# A nanobody against a Vibrio phage baseplate protein

The surface this nanobody covers is a stretch of helix, with neighbouring loop residues, on a phage baseplate protein from Vibrio. All structures here are computed, and every statement about binding comes from a prediction, not a measurement.

Target sequence: MIGVDPDTGRMLKGLSLALSQASRALATPLGTKEKDRNYGSQVPDTLGEPASPHGRMILINRIFRTFRNPNNGLQQLKAKKVTALIVGTGYHTSVKVEYKGSEYEVQV

Starting nanobody: EVQLVESGGGLVQAGESLRLSCAASGSIFSDGIVGWYRQPPGKQREGVAAIDSDGDTDYAESVKGRFAISKANAKNTVYLQMNSLRPEDTAVYYCKVFRGFSSYWGQGTQVTVSS

In silico complex, binder last:
């Protein structure tokens, strides 16, 4: 599978394309993509609020929901583990995904 | 309409314990993520503790080892056990539930810890 990275314009394929698609979906607020209102995630909404134990659990839930959202086109990835650490008023967050039997990390 | 009602607040002396309750209309705690927040006098609201639908918990560093969040799904109630209370724990305590795409706040209960 080959596509164009909308952030860089670079041609991508295979793993690089899948990881770029995941990163973009996680960073795009739901309802803001004019031609696809169901594309994206609620992750930016959570990241915009001061960090808390409750917010951390919501963030993790929303990350997993992003991979389960069929409108995001992430079916070739399985979200395996989310790491979300409260650091000051924010989060340090990444997700490990499985692609064709191997694990990779996506920064959030 | 979901309503959350906190109770169990009051005036206590340092070192004592209190147990707060958050009761909900309907069975929203079984598949929701519930948090306790507090707003100290003159300060911004801050997160204290949380429990998810699987029963996993998380705590602010300032309360770890002293506070415990738990839930009774059959009673549709979440608890905050607060032990070894300090004057700096004085605040209005709020519960908040996140379920589906919605969040709901309680009205708050005052906890005052005298030195």
């Amino acid at each position: 599978m080959i596509g164009v990275d909308p952030d860089t314009g670079r041609m991508l394929k295979g793993l690089s394309l899948a990881l770029s698609q995941a990163s973009r979906a996680l960073a795009t607020p739901l309802g803001t993509k004019e031609k696809d209102r169901n594309y994206g995630s609620q992750v930016p909404d959570t990241l915009g609020e001061p960090a808390s134990p409750h917010g951390r659990m919501i963030l993790i839930n929303r990350i997993f929901r992003t991979f389960r959202n069929p409108n995001n086109g992430l079916q070739q990835l399985k979200a395996k583990k989310v790491t979300a650490l409260i650091v000051g008023t924010g989060y340090h967050t990444s997700v490990k995904v499985e692609y064709k039997g191997s694990e990779y990390e996506v920064q959030v | 309409e979901v309503q959350l009602v906190e109770s169990g607040g009051g005036l206590v002396q340092a070192g004592e314990s209190l147990r707060l309750s958050c009761a909900a209309s309907g069975s929203i705690f079984s598949d929701g993520i519930v948090g306790w927040y507090r707003q100290p006098p003159g300060k911004q609201r801050e997160g204290v503790a949380a429990i998810d639908s699987d029963g996993d918990t998380d705590y602010a560093e300032s309360v770890k080892g002293r506070f415990a969040i738990s839930k009774a799904n059959a009673k549709n109630t979440v608890y905050l056990q607060m032990n070894s209370l300090r004057p700096e724990d004085t605040a209005v305590y709020y519960c908040k539930v996140f379920r589906g795409f919605s969040s709901y706040w309680g009205q708050g209960t005052q906890v005052t810890v005298s030195s």

Residues are numbered sequentially along each chain, not by an antibody scheme. The target helix presents P53, H54, R56, M57, I58, N61, R62 and R65, while its loops supply L30, Q42 and S52. Every mutation is in the binder, and each design is built from and compared with the template, the best design up to that point.

## Around the start of the target helix

The first design is A50T+K96P. A50, in CDR2, packs against target P53, H54 and M57, and K96, in CDR3, lies against target H54. With these mutations, the predicted verdict is severe impairment, and no reliable pose emerges. Branched threonine may crowd a space that suits a methyl group, or proline may distort the base of CDR3.

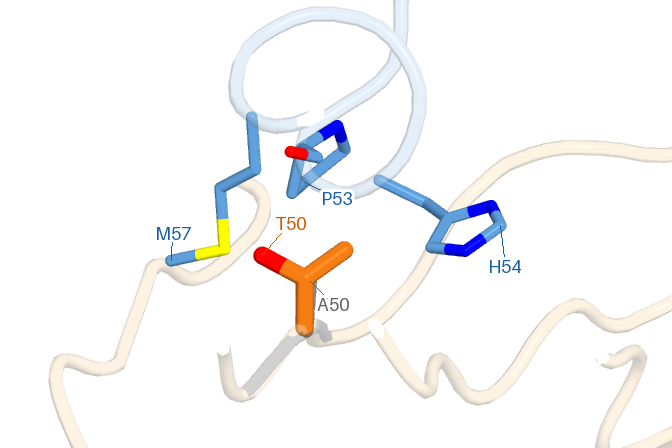
A50T laid onto the template's pose near target P53, H54 and M57, with the old side chain gray, the new one orange and target residues blue. These views use one predicted model apiece and draw its polar contacts as dashes; some don't hold up in repeat predictions, and the text doesn't count them.

In G35Y+Y59R, the CDR1 glycine only grazes target H54, and the CDR2 tyrosine only grazes target P53. The variant shows greatly reduced predicted binding and cannot be placed with confidence. A ring may not fit where glycine had no side chain, though the arginine could also contribute.

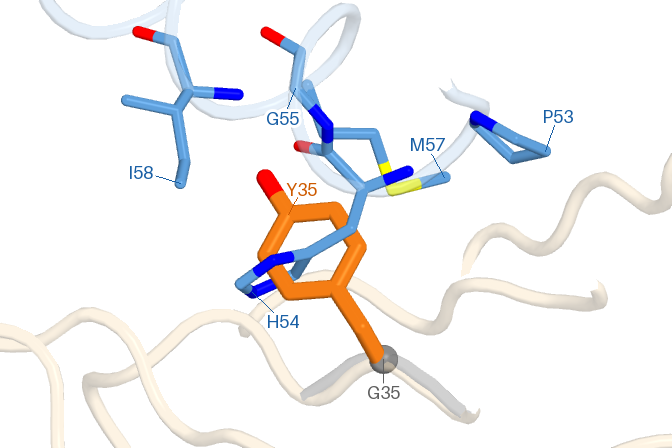
G35Y overlaid on the template's pose, with target P53, H54, G55, M57 and I58.

## CDR3 and the face of the helix

G100D+F101G alters neighbours in CDR3. The backbone of G100 hydrogen-bonds to target R65, and F101 packs against target Q42. This variant is predicted to be strongly affinity-enhancing and becomes the template. Its contacts do not explain the gain: D100 has no steady partner, and G101 merely brushes target Q42 and R62. An acid may suit the positive surroundings of target R62 and R65, but neither mutation is tested alone.

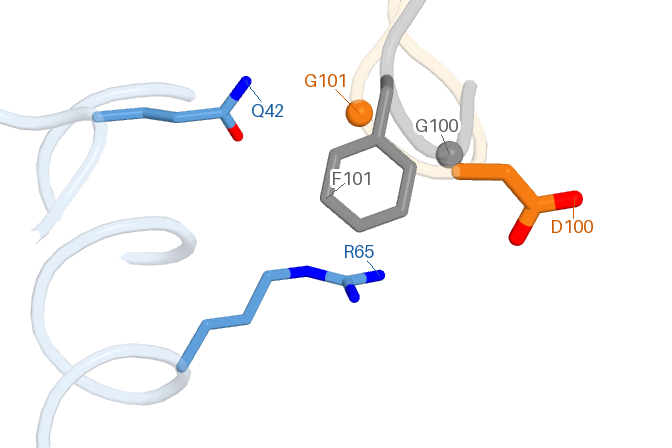
G100D and F101G, with target Q42 and R65.

Next comes I33V+F98R. I33, in CDR1, packs against target H54, M57, I58 and N61 and makes a backbone hydrogen bond to that histidine, while F98, in CDR3, rests on target I58 and R62. The modelled hold on the target is far looser, with no dependable pose. Valine offers less nonpolar surface, and the new arginine may be repelled by target R62.

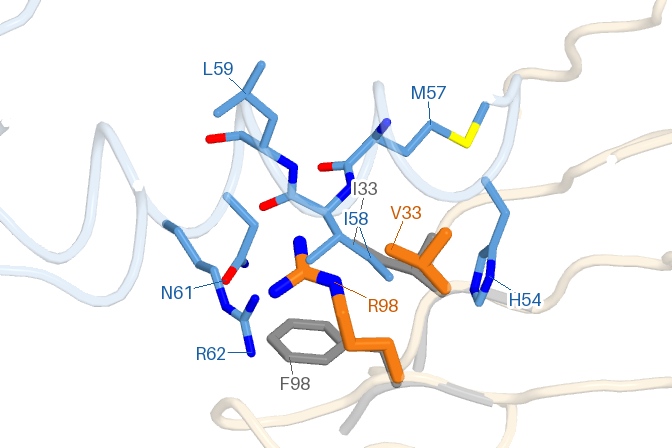
I33V and F98R overlaid on the template's pose, near target H54, M57, I58, N61 and R62.

A50Y+D100E enlarges the alanine that meets target P53, H54 and M57 and lengthens an acid that has no steady contact. The pair sharply weakens predicted affinity, and the complex is left uncertain. Crowding at position 50 is a plausible cause, since tyrosine is so much larger than alanine.

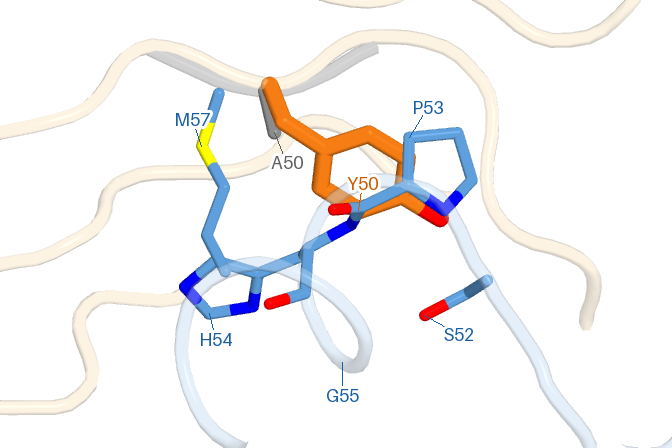
A50Y overlaid on the template's pose, with target S52, P53, H54, G55 and M57.

A50P+F98W changes the same alanine together with the phenylalanine on target I58 and R62. Expected affinity drops steeply, again without a trustworthy pose. Proline could disturb the binder's strand, and tryptophan could be too bulky. All these replacements of A50 fit a preference for alanine, although each comes with another mutation.

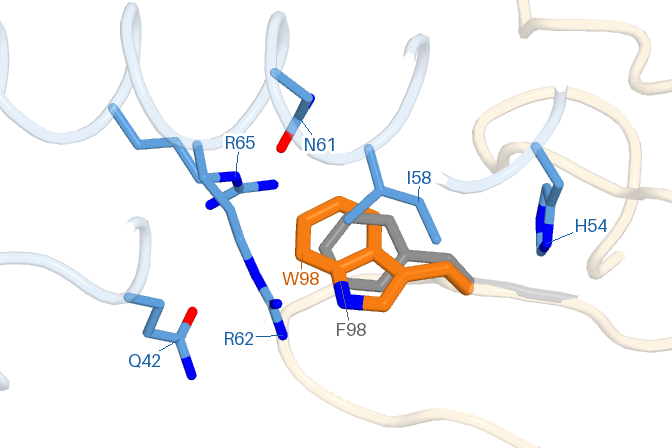
F98W overlaid on the template's pose, near target H54, I58, N61, R62 and R65.

I33A+D100G trims the isoleucine lying along target H54, M57, I58 and N61 and returns the unpartnered aspartate to glycine. The computed verdict is heavy impairment, with no convincing placement. Lost packing, lost negative charge and a more flexible CDR3, now with adjacent glycines, are all possible causes.

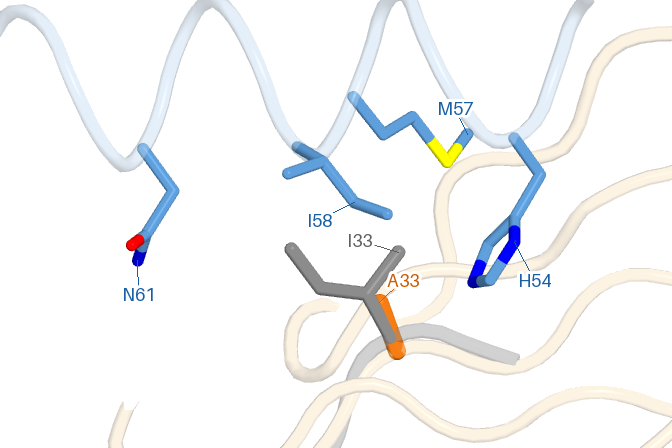
I33A overlaid on the template's pose, with target H54, M57, I58 and N61.

Y59R+D100S replaces the tyrosine at the edge of target P53 and the same aspartate. The variant shows much poorer predicted binding and no settled pose. The template's contacts offer little explanation, but both mutations make the binder more positive, which may be unwelcome on a helix rich in arginine.

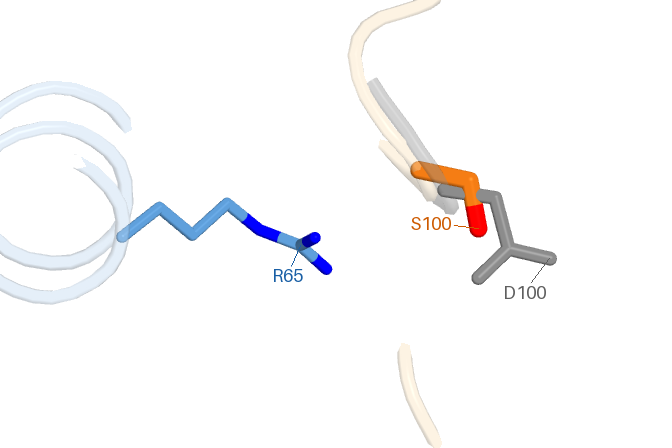
D100S overlaid on the template's pose, with target R65.

## CDR1, CDR2 and the flanks of the helix

G35S+Y59M revisits the residues that skim target H54 and P53, respectively. It is predicted to be strongly affinity-lowering. S35 packs against and hydrogen-bonds to target H54, while M59 lightly touches target P53 and R56. Binder D58 gains packing on target M57, and F98 on target H54. However, I33 loses its backbone bond to target H54 and its packing on target N61, and framework Y37 loses its bond to target S52. Even a small side chain at position 35 may shift the helix, so that a new hydrogen bond comes at the cost of existing ones.

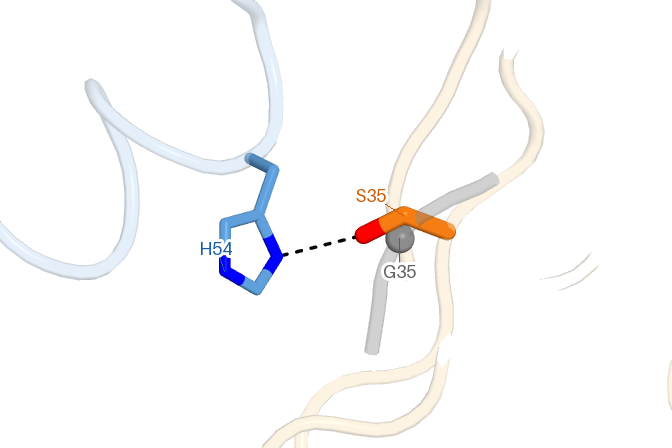
G35S, with target H54.

In V34D+D58Q, the CDR1 valine has only marginal contact with target H54, whereas the CDR2 aspartate packs on target P53 and forms a salt bridge with target R56. The modelled hold is looser. Q58 packs on target P53 and M57 without the salt bridge, and D34 remains marginal. The lost charge pair may matter, but position 34 usually faces a nanobody's core, where an acid would be costly.

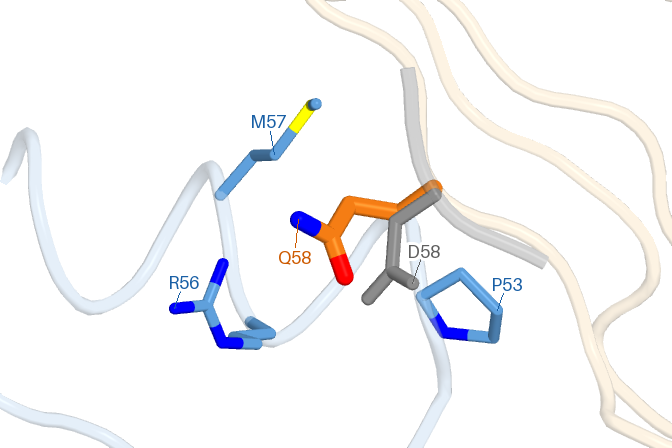
D58Q, with target P53, R56 and M57.

D56K+S102F changes a CDR2 aspartate that brushes target M57 and a CDR3 serine with no lasting contact. It greatly weakens predicted affinity. Neither new side chain engages the target any further, and a salt bridge that the template makes between binder K96 and target E49 disappears. Reversing a charge may be unfavorable, but the contacts give no clear cause for so large a loss.

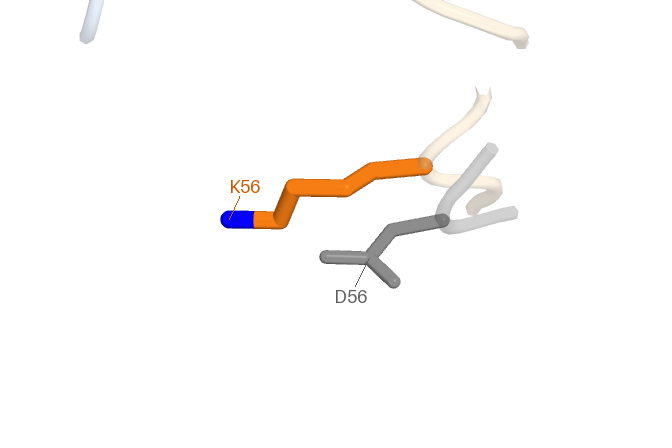
D56K, with no target residue close enough to be drawn.

I33A+F98S shrinks both the isoleucine on target H54, M57, I58 and N61 and the phenylalanine on target I58 and R62. Expected affinity falls. A33 keeps the backbone bond to target H54 but packs only on target M57, and S98 just reaches target H54. Binder S30 gains a backbone bond to target R65, and binder D31 gains salt bridges to target R62 and R65. These polar gains apparently do not repay the lost packing. Since a pose survives here, I33A does not always abolish it.

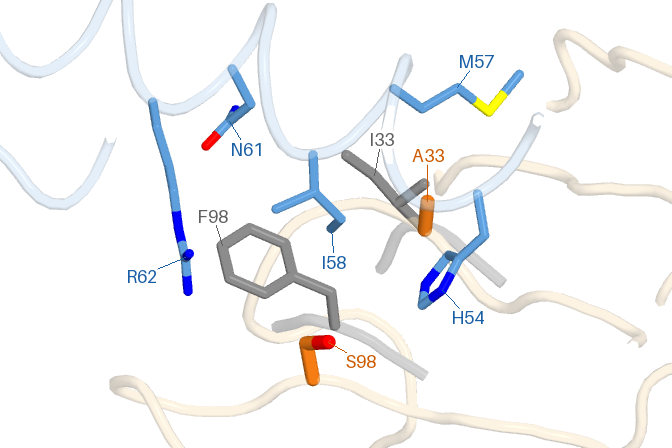
I33A and F98S, with target H54, M57, I58, N61 and R62.

D58G+Y59D removes the side chain that meets target P53 and R56 and puts an acid in place of the tyrosine skirting target P53. The predicted verdict is marked impairment, and no credible pose is found. An acid moved along the strand probably points in a different direction, and glycine may loosen the strand itself.

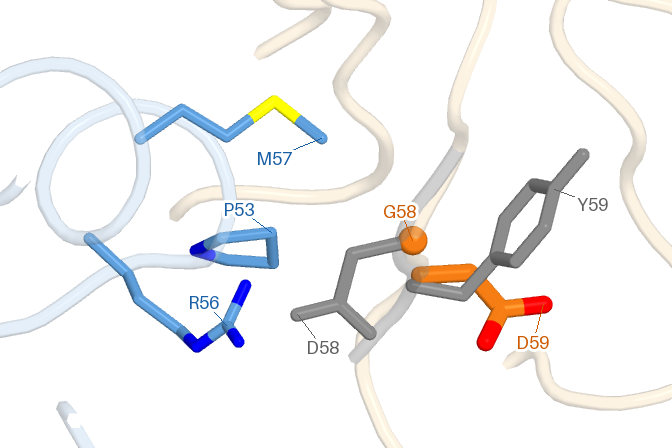
D58G and Y59D overlaid on the template's pose, with target P53, R56 and M57.

## The target loops and the rim of the site

F98N+G101F replaces the ring on target I58 and R62 and restores phenylalanine where glycine brushes target Q42 and R62. The variant shows improved predicted binding and becomes the template. N98 still packs on target I58, F101 packs on target L30 and Q42, and D100 gains a backbone bond to target Q42. A smaller residue at 98 may let CDR3 settle against these loop residues, though the credit cannot be divided. The bridge from binder K96 to target E49 is lost here too, so it appears dispensable.

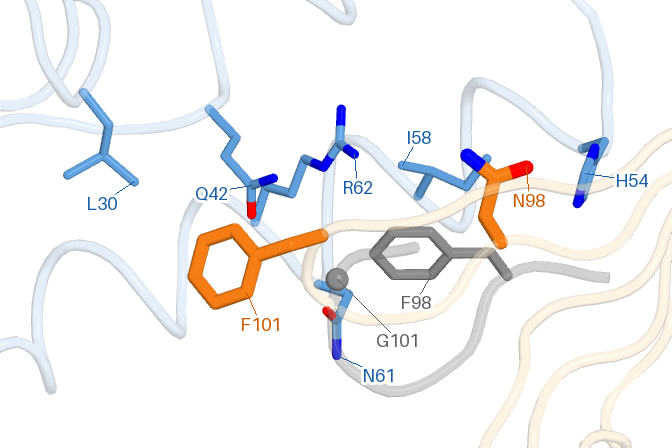
F98N and G101F, with target L30, Q42, H54, I58, N61 and R62.

V34R+Y59L alters residues that make only glancing contact with target H54 and P53, respectively. It is predicted to be severely affinity-lowering. The new residues touch just as lightly, so the contacts do not account for the result. As with V34D, a charge in the binder's core is a reasonable suspect.

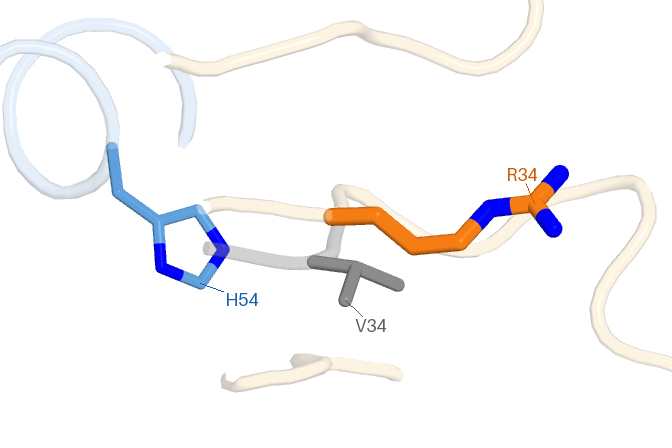
V34R, with target H54.

D52N+D58S neutralizes the CDR2 aspartate packed on target M57 and the one that meets target P53 and R56. The modelled hold is neither appreciably tighter nor looser, and the template stays. N52 still packs on target M57, and S58 on target P53, but the salt bridge is gone. That bridge therefore seems inessential in this template, which weakens it as an explanation for the earlier D58Q and D58G designs.

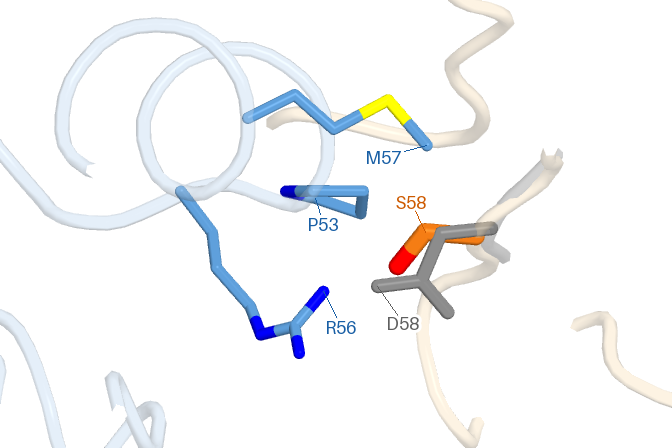
D58S, with target P53, R56 and M57.

Y59V+F101H replaces the tyrosine bordering target P53 and the ring on target L30 and Q42. It leaves predicted affinity about as it is and is not carried forward. V59 remains peripheral, while H101 packs on and hydrogen-bonds to target Q42 but no longer packs on target L30. Also lost are Y37's packing on target S52, D52's on target M57 and D100's backbone bond to target Q42. The new hydrogen bond may offset these losses, and position 59 evidently need not be tyrosine.

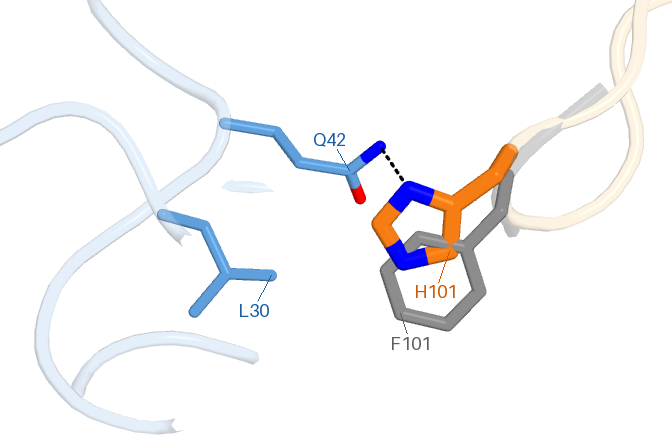
F101H, with target L30 and Q42.

D56N+K96Y changes the aspartate grazing target M57 and the lysine lying against target H54. Expected affinity falls sharply, and the binder has no reliable placement. A rigid ring may fit poorly where a flexible lysine meets the histidine, though removing the acid at 56, which D56K also does, could contribute.

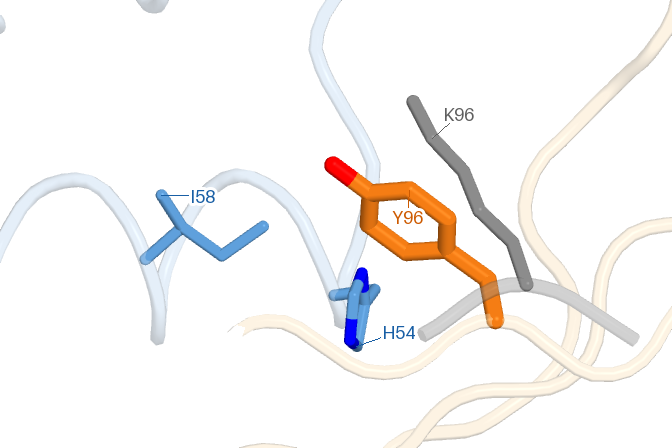
K96Y overlaid on the template's pose, with target H54 and I58.

## The complete interface

The best design overall comes from G100D+F101G followed by F98N+G101F. Because F101 is restored, it differs from the start only by F98N+G100D.

Final nanobody: EVQLVESGGGLVQAGESLRLSCAASGSIFSDGIVGWYRQPPGKQREGVAAIDSDGDTDYAESVKGRFAISKANAKNTVYLQMNSLRPEDTAVYYCKVNRDFSSYWGQGTQVTVSS

It is predicted to bind far better than the starting nanobody, with moderate confidence in the modelled interface. In this complex, D100 forms a salt bridge with target R65 as well as its backbone bond to target Q42, and the backbone of G35 hydrogen-bonds to target H54.

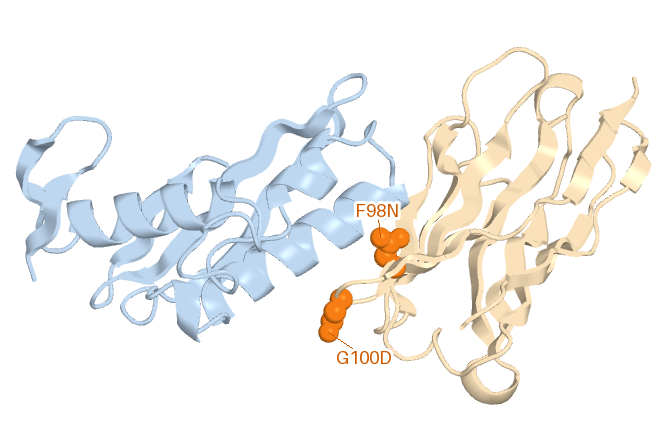
The whole final complex, with the target pale blue, the binder pale orange and side chains that differ from the start as orange spheres.

## What the target asks of a binder

The predictions favor a close fit around target H54 and its neighbours, though paired mutations make each preference an inference. That means a large aliphatic residue at binder position 33, glycine at 35, alanine at 50 and lysine at 96. Framework Y37, never varied, hydrogen-bonds to target S52 and H54.

In CDR3, they favor a compact asparagine at 98 against target I58, aspartate at 100 near target R65, and phenylalanine at 101 against target L30 and Q42, with histidine a possible substitute. The CDR2 rim seems more permissive, accepting N52 with S58 and, alongside H101, valine at 59.

The predictions discourage added bulk at 35, 50 and 96, proline at 50 or 96, a shorter side chain at 33, a charge at 34, and added positive charge facing this arginine-rich helix. They also give little reason to pursue a new hydrogen bond or salt bridge at the expense of the packing around target H54.